Student: The target is an ankyrin repeat domain-containing protein from Alphaproteobacteria: MLSLDDIRWSELQHAYGDASNIPNLLRRLASSPGPKRNHRDAPWFDLWSSLCHQGDVYSASYVAVPHIVKIAGEVKEPIDFSFFQMPAAIEIARLTGHGPDIPAAYADDYHRAIAQLVENVSLHRNEAWDQPMLLSAAAAQAVAKGHIDVAEALLNLDAHWIAKINSFEFD

The starting nanobody is: EVQLVESGGGQVETGGSLRLSCQASGSTFSILSMAWFRQRPGKEREFVATIRLNDGSTTYGSSVKGRFTISRDNAKSTVYLQMNSLKPEDTAVYYCYARMYVGSSWGQGTQVTVSS

Tutor: All structures and outcomes here are computed predictions, untested by experiment.

Student: Numbering sequentially along each chain, what comes of changing the binder's tyrosine 97 to asparagine and arginine 99 to histidine, in CDR3?

Tutor: The mutant ranks higher and becomes the parent for further substitutions. His99 keeps arginine's hydrogen bond and packing with target Asn156, while Asn97 gives up both with target Trp161. Binder Tyr101 loses two hydrogen bonds but gains packing on target Leu155, and binder Val102 reaches target Pro132. That nonpolar contact may outweigh the losses.

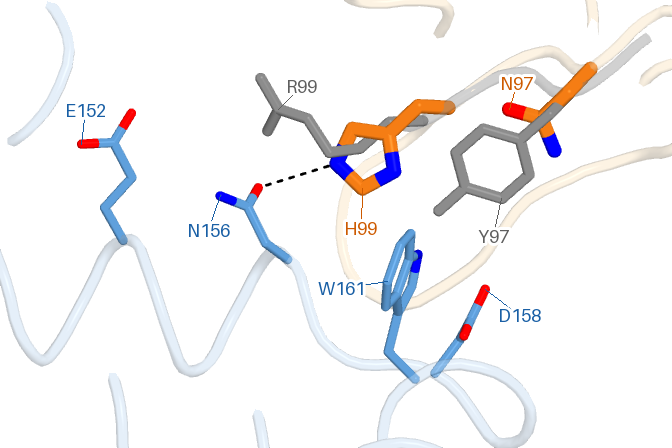
Tyrosine 97 to asparagine and arginine 99 to histidine near target Asn156 and Trp161, with old side chains gray, new ones orange and target residues blue. These views use one predicted model apiece and draw its polar contacts as dashes; the text follows the consensus of the predictions, so the two can differ.

Student: What about serine 27 to arginine with tyrosine 101 to isoleucine?

Tutor: It ranks far lower. In CDR1, Ser27 only grazes target His39 and Phe45, whereas Tyr101 in CDR3 rests against target Gln85, Ala89 and Leu155. Isoleucine may not fill the ring's place, but the mutant has no reliable placement to confirm that.

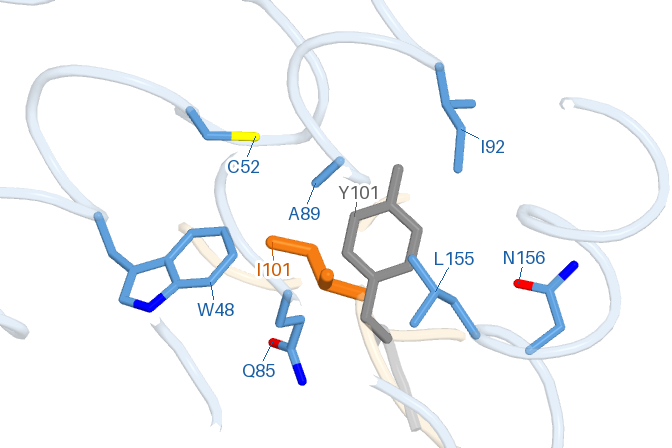
Tyrosine 101 to isoleucine, among target Trp48, Gln85, Ala89 and Leu155.

Student: And phenylalanine 29 to alanine, aspartate 55 to isoleucine and valine 102 to glutamate?

Tutor: Far lower, with uncertain docking. The parent's Phe29 nestles among target Phe45, Trp48, Ser49 and His53, and its Val102 meets target Pro132, Leu135 and Leu155. Stripping one hydrophobic anchor and charging the other could each hurt. Asp55, in CDR2, hardly reaches target His98.

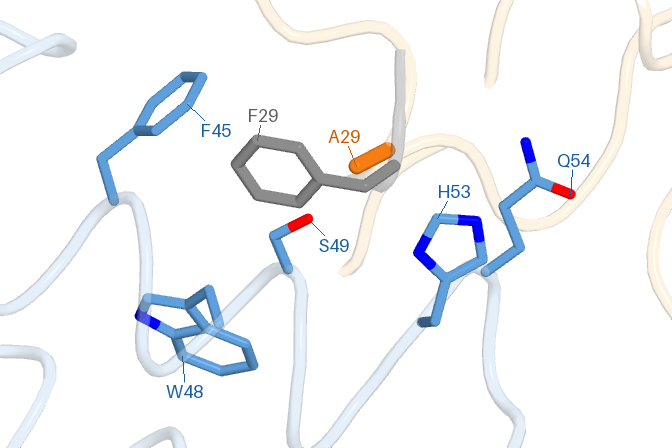
Phenylalanine 29 to alanine, overlaid on the parent's pose beside target Phe45, Trp48 and His53.

Student: How do asparagine 54 to arginine, valine 102 to serine and serine 104 to arginine fare?

Tutor: Together they rank far lower. Arg54 preserves the contacts with target His98, and Arg104 forms a salt bridge to target Asp158 and touches Trp161. Ser102 keeps the backbone hydrogen bond to target Leu155 but loses valine's hydrophobic packing, which is the likeliest cost.

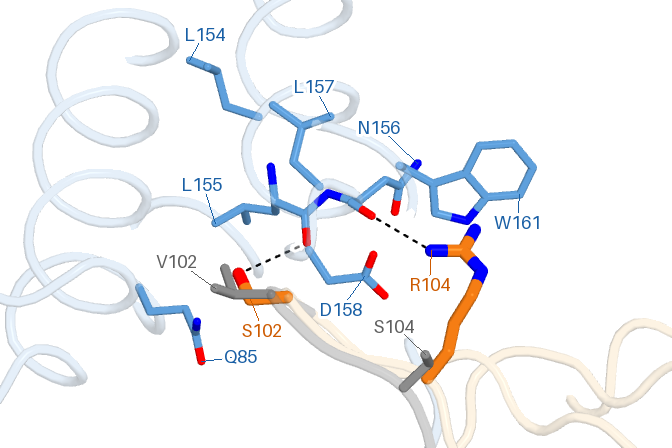
Valine 102 to serine and serine 104 to arginine, near target Leu155, Asp158 and Trp161.

Student: What of isoleucine 31 to leucine, leucine 32 to proline and tyrosine 101 to phenylalanine?

Tutor: This mutant ranks far lower and cannot be placed with confidence. Both original CDR1 residues merely brush target Gln54. Proline could distort their loop, and Phe101 lacks tyrosine's hydroxyl, but the effects cannot be separated.

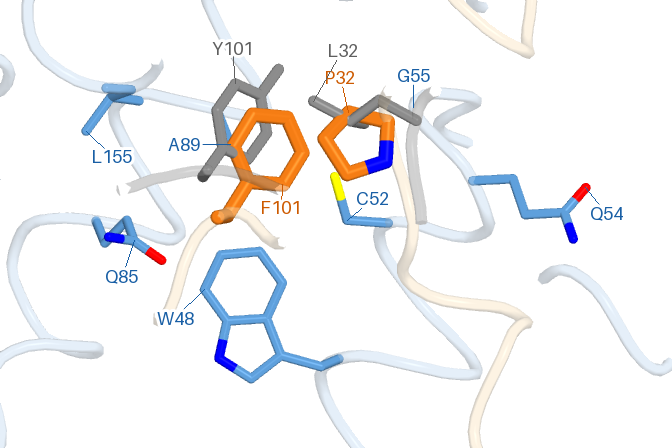
Leucine 32 to proline and tyrosine 101 to phenylalanine, with target Gln54, Gly55 and Gln85.

Student: Suppose we change phenylalanine 29 to aspartate and tyrosine 101 to proline?

Tutor: The result ranks far lower, without a dependable structure for the complex. Two packed aromatic rings disappear, and a carboxylate probably suits target Phe45 and Trp48 poorly.

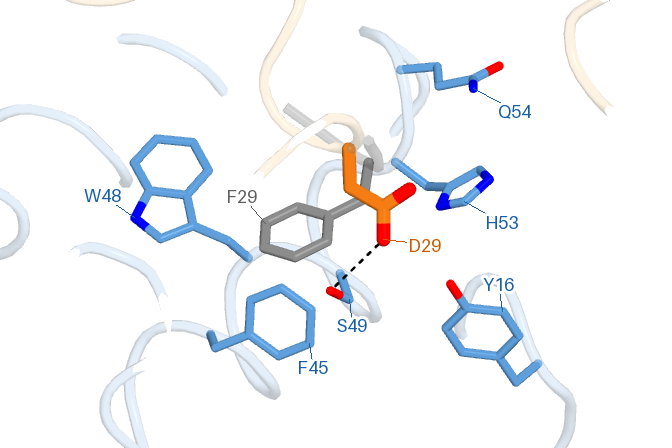
Phenylalanine 29 to aspartate, beside target Phe45, Trp48 and His53.

Student: And phenylalanine 29 to leucine, aspartate 55 to glutamate and serine 104 to tyrosine?

Tutor: These rank far lower, leaving the binding mode unclear. Leucine is hydrophobic but offers the target's aromatics no flat face, and tyrosine may be too bulky to reproduce Ser104's hydrogen bond to target Asp158.

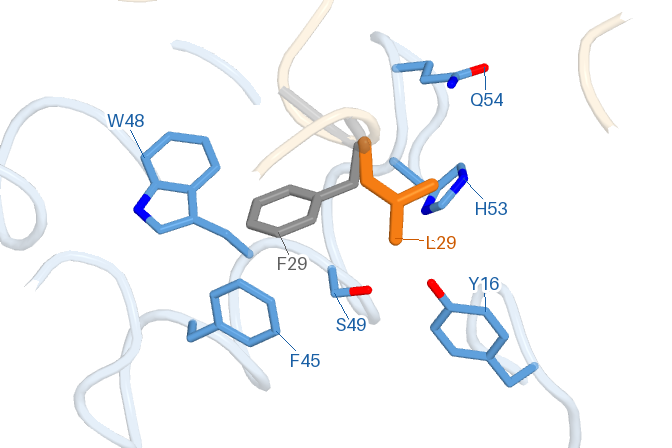
Phenylalanine 29 to leucine, overlaid on the parent's pose near target Phe45, Trp48 and His53.

Student: What happens with tyrosine 101 to serine and serine 104 to asparagine?

Tutor: The pair ranks far lower, and its contacts are unresolved. Serine retains a hydroxyl at 101 but presumably cannot span target Gln85, Ala89 and Leu155 as the ring does.

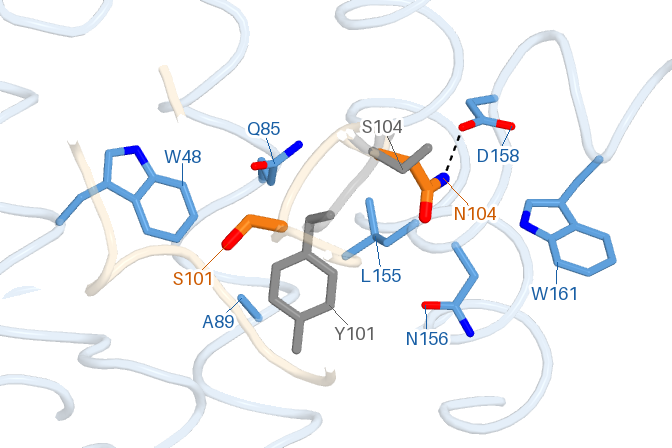
Tyrosine 101 to serine and serine 104 to asparagine, with target Gln85, Leu155 and Asp158.

Student: How about serine 27 to tyrosine, phenylalanine 29 to leucine and tyrosine 101 to phenylalanine?

Tutor: That ranks far lower, with no trustworthy placement. The substitutions at 29 and 101 look conservative, yet both alter well-packed residues. Added bulk at the lightly engaged position 27 could also matter.

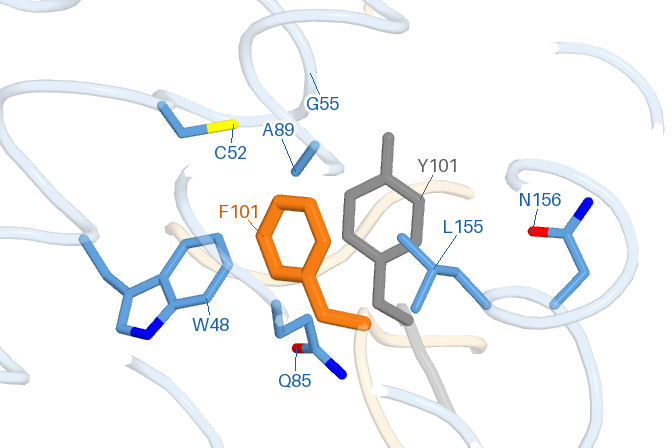
Tyrosine 101 to phenylalanine, among target Trp48, Cys52, Gln85 and Leu155.

Student: And leucine 32 to tyrosine with asparagine 54 to glycine?

Tutor: It ranks far lower, and where it sits is uncertain. Glycine removes the side chain that lies against target His98, probably costing that hydrogen bond too, while Tyr32 might crowd target Gln54 and Gly55.

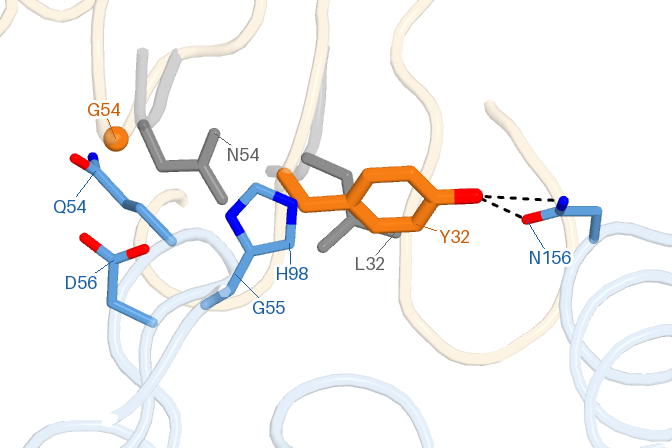
Leucine 32 to tyrosine and asparagine 54 to glycine, near target Gln54, Gly55 and His98.

Student: What do leucine 32 to methionine and tyrosine 101 to asparagine give?

Tutor: A mutant that ranks far lower and docks unconvincingly. Since Leu32 makes little contact, I suspect the exchange of Tyr101's broad ring for a short amide.

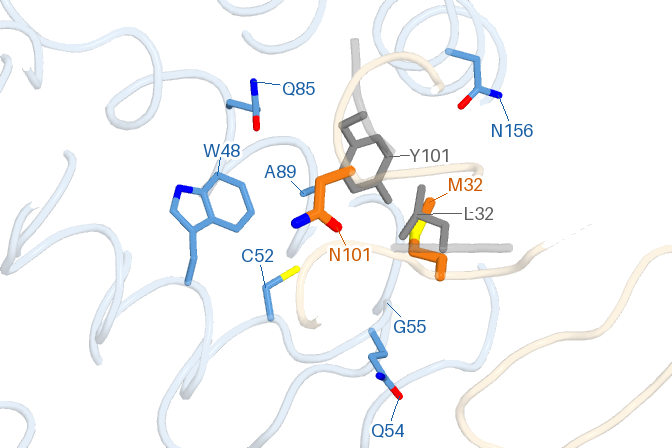
Leucine 32 to methionine and tyrosine 101 to asparagine, with target Trp48, Gly55 and Gln85.

Student: What about glycine 103 to phenylalanine and serine 104 to glutamate?

Tutor: The rank is about level, so the parent stays. Where glycine scarcely touches the target, Phe103 reaches its His39, Phe81 and Pro132. Glu104, however, replaces a hydrogen bond with a like charge beside target Asp158. Gain and penalty may cancel.

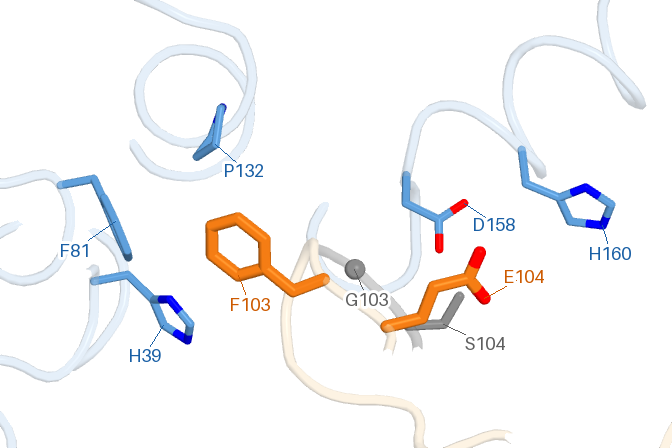
Glycine 103 to phenylalanine and serine 104 to glutamate, near target His39, Phe81, Pro132 and Asp158.

Student: And asparagine 97 to tyrosine with histidine 99 to glycine?

Tutor: This ranks higher and is the new parent. Tyr97 regains its hydrogen bond and packing with target Trp161, and binder framework residues Phe37 and Trp106 settle against target Trp161 and His160, respectively. Gly99 lets go of target Asn156. Only position 99 now differs from the start, so glycine outranks arginine there despite making less contact.

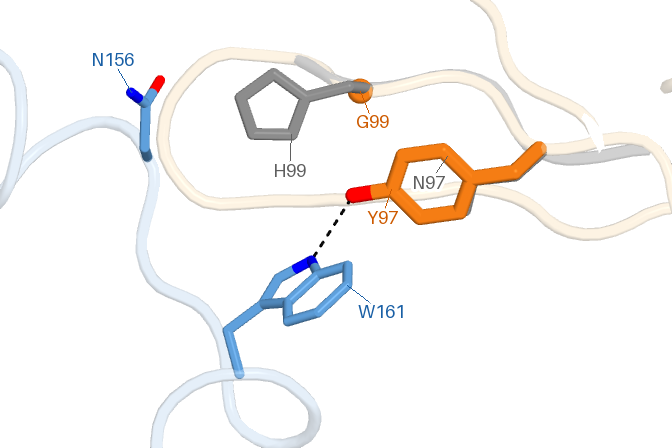
Asparagine 97 to tyrosine and histidine 99 to glycine, beside target Asn156 and Trp161.

Student: How do leucine 32 to arginine, glycine 99 to lysine and glycine 103 to tyrosine fare?

Tutor: They rank higher, and all three carry forward. Unlike the loosely engaged leucine, Arg32 lies on target Gly55 and hydrogen bonds to Asn156, which binder Lys99 only skims. Tyr103 adds packing against target His39 and Pro132. Binder Arg52 takes over from Asn54 at target His98, also bonding to the target's Gly55 backbone and forming a salt bridge with its Asp56. No single substitution can take the credit.

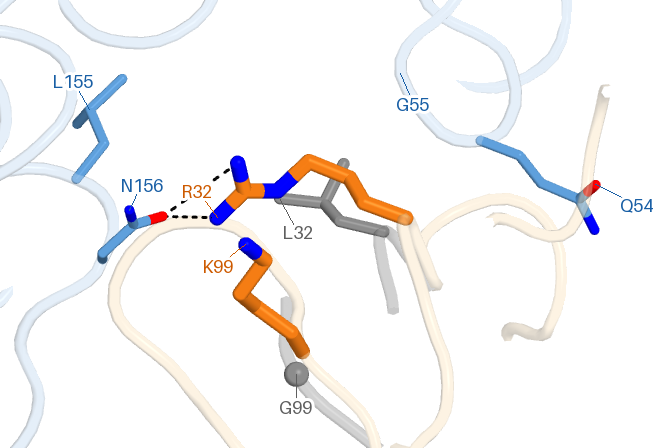
Leucine 32 to arginine and glycine 99 to lysine, near target Gly55 and Asn156.

Student: What of lysine 99 to histidine and serine 104 to phenylalanine?

Tutor: The mutant ranks far lower. His99 engages target Asn156 more closely, but Phe104 trades serine's hydrogen bonds to target Asp158 for packing, and binder Glu44 loses its salt bridge to target Lys164. New polar contacts elsewhere apparently do not compensate. An earlier parent accommodates His99, so suspicion falls on Phe104.

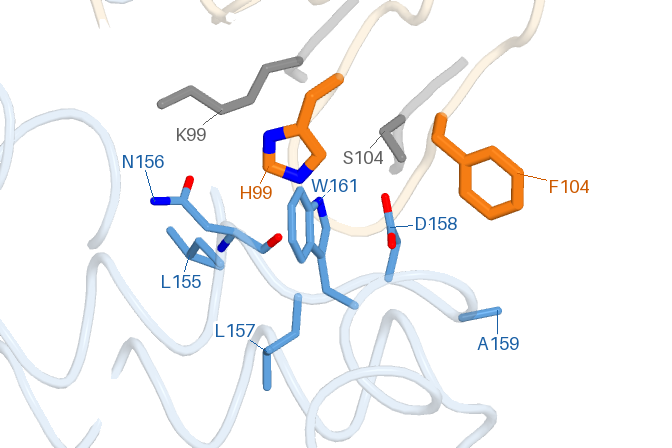
Lysine 99 to histidine and serine 104 to phenylalanine, with target Asn156, Asp158 and Ala159.

Student: And arginine 32 to proline with tyrosine 103 to phenylalanine?

Tutor: That pair ranks far lower. Pro32 touches target Gln54 and Gly55 but loses the hydrogen bond to Asn156. Phe103 stays on target Pro132 while exchanging His39 for Phe81. The lost bond or a constrained CDR1 may be responsible, though the missing hydroxyl could contribute.

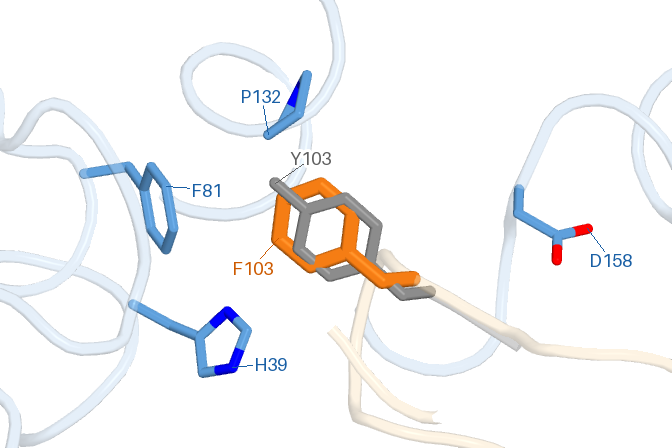
Tyrosine 103 to phenylalanine, among target His39, Phe81 and Pro132.

Student: Which design is best overall?

Tutor: The parent carrying Arg32, Lys99 and Tyr103, with Tyr97 restored. It ranks far higher than the start and has a confidently predicted interface: EVQLVESGGGQVETGGSLRLSCQASGSTFSIRSMAWFRQRPGKEREFVATIRLNDGSTTYGSSVKGRFTISRDNAKSTVYLQMNSLKPEDTAVYYCYAKMYVYSSWGQGTQVTVSS

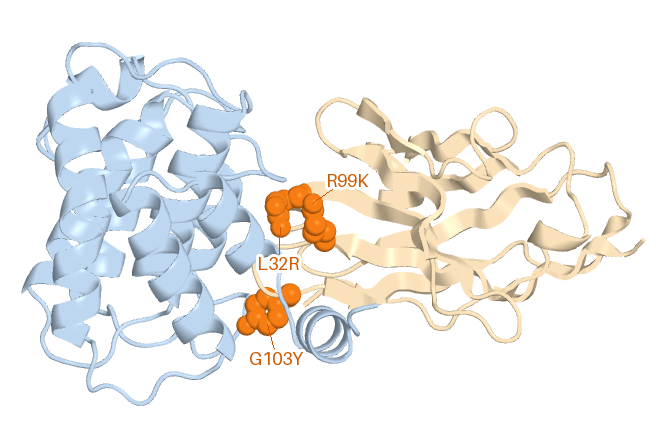
The final complex, with the target pale blue, the binder pale orange and side chains that differ from the start as orange spheres.

Student: What does this target want from a binder?

Tutor: The predictions favor keeping three anchors: Phe29 against target Phe45 and Trp48, Tyr101 between target Trp48, Ala89 and Leu155, and Val102 on the target's nonpolar Pro132, Leu135 and Leu155. Around these, they favor tyrosines at 97 and 103 for target Trp161 and Pro132, arginines at 32 and 52 for target Asn156 and Asp56, and a small hydrogen-bonding serine at 104 for target Asp158. Position 99 seems more permissive.

They argue against replacing the anchors, putting proline at 32, or adding bulk or charge at 104. Every mutant combines substitutions, so these preferences remain inferences.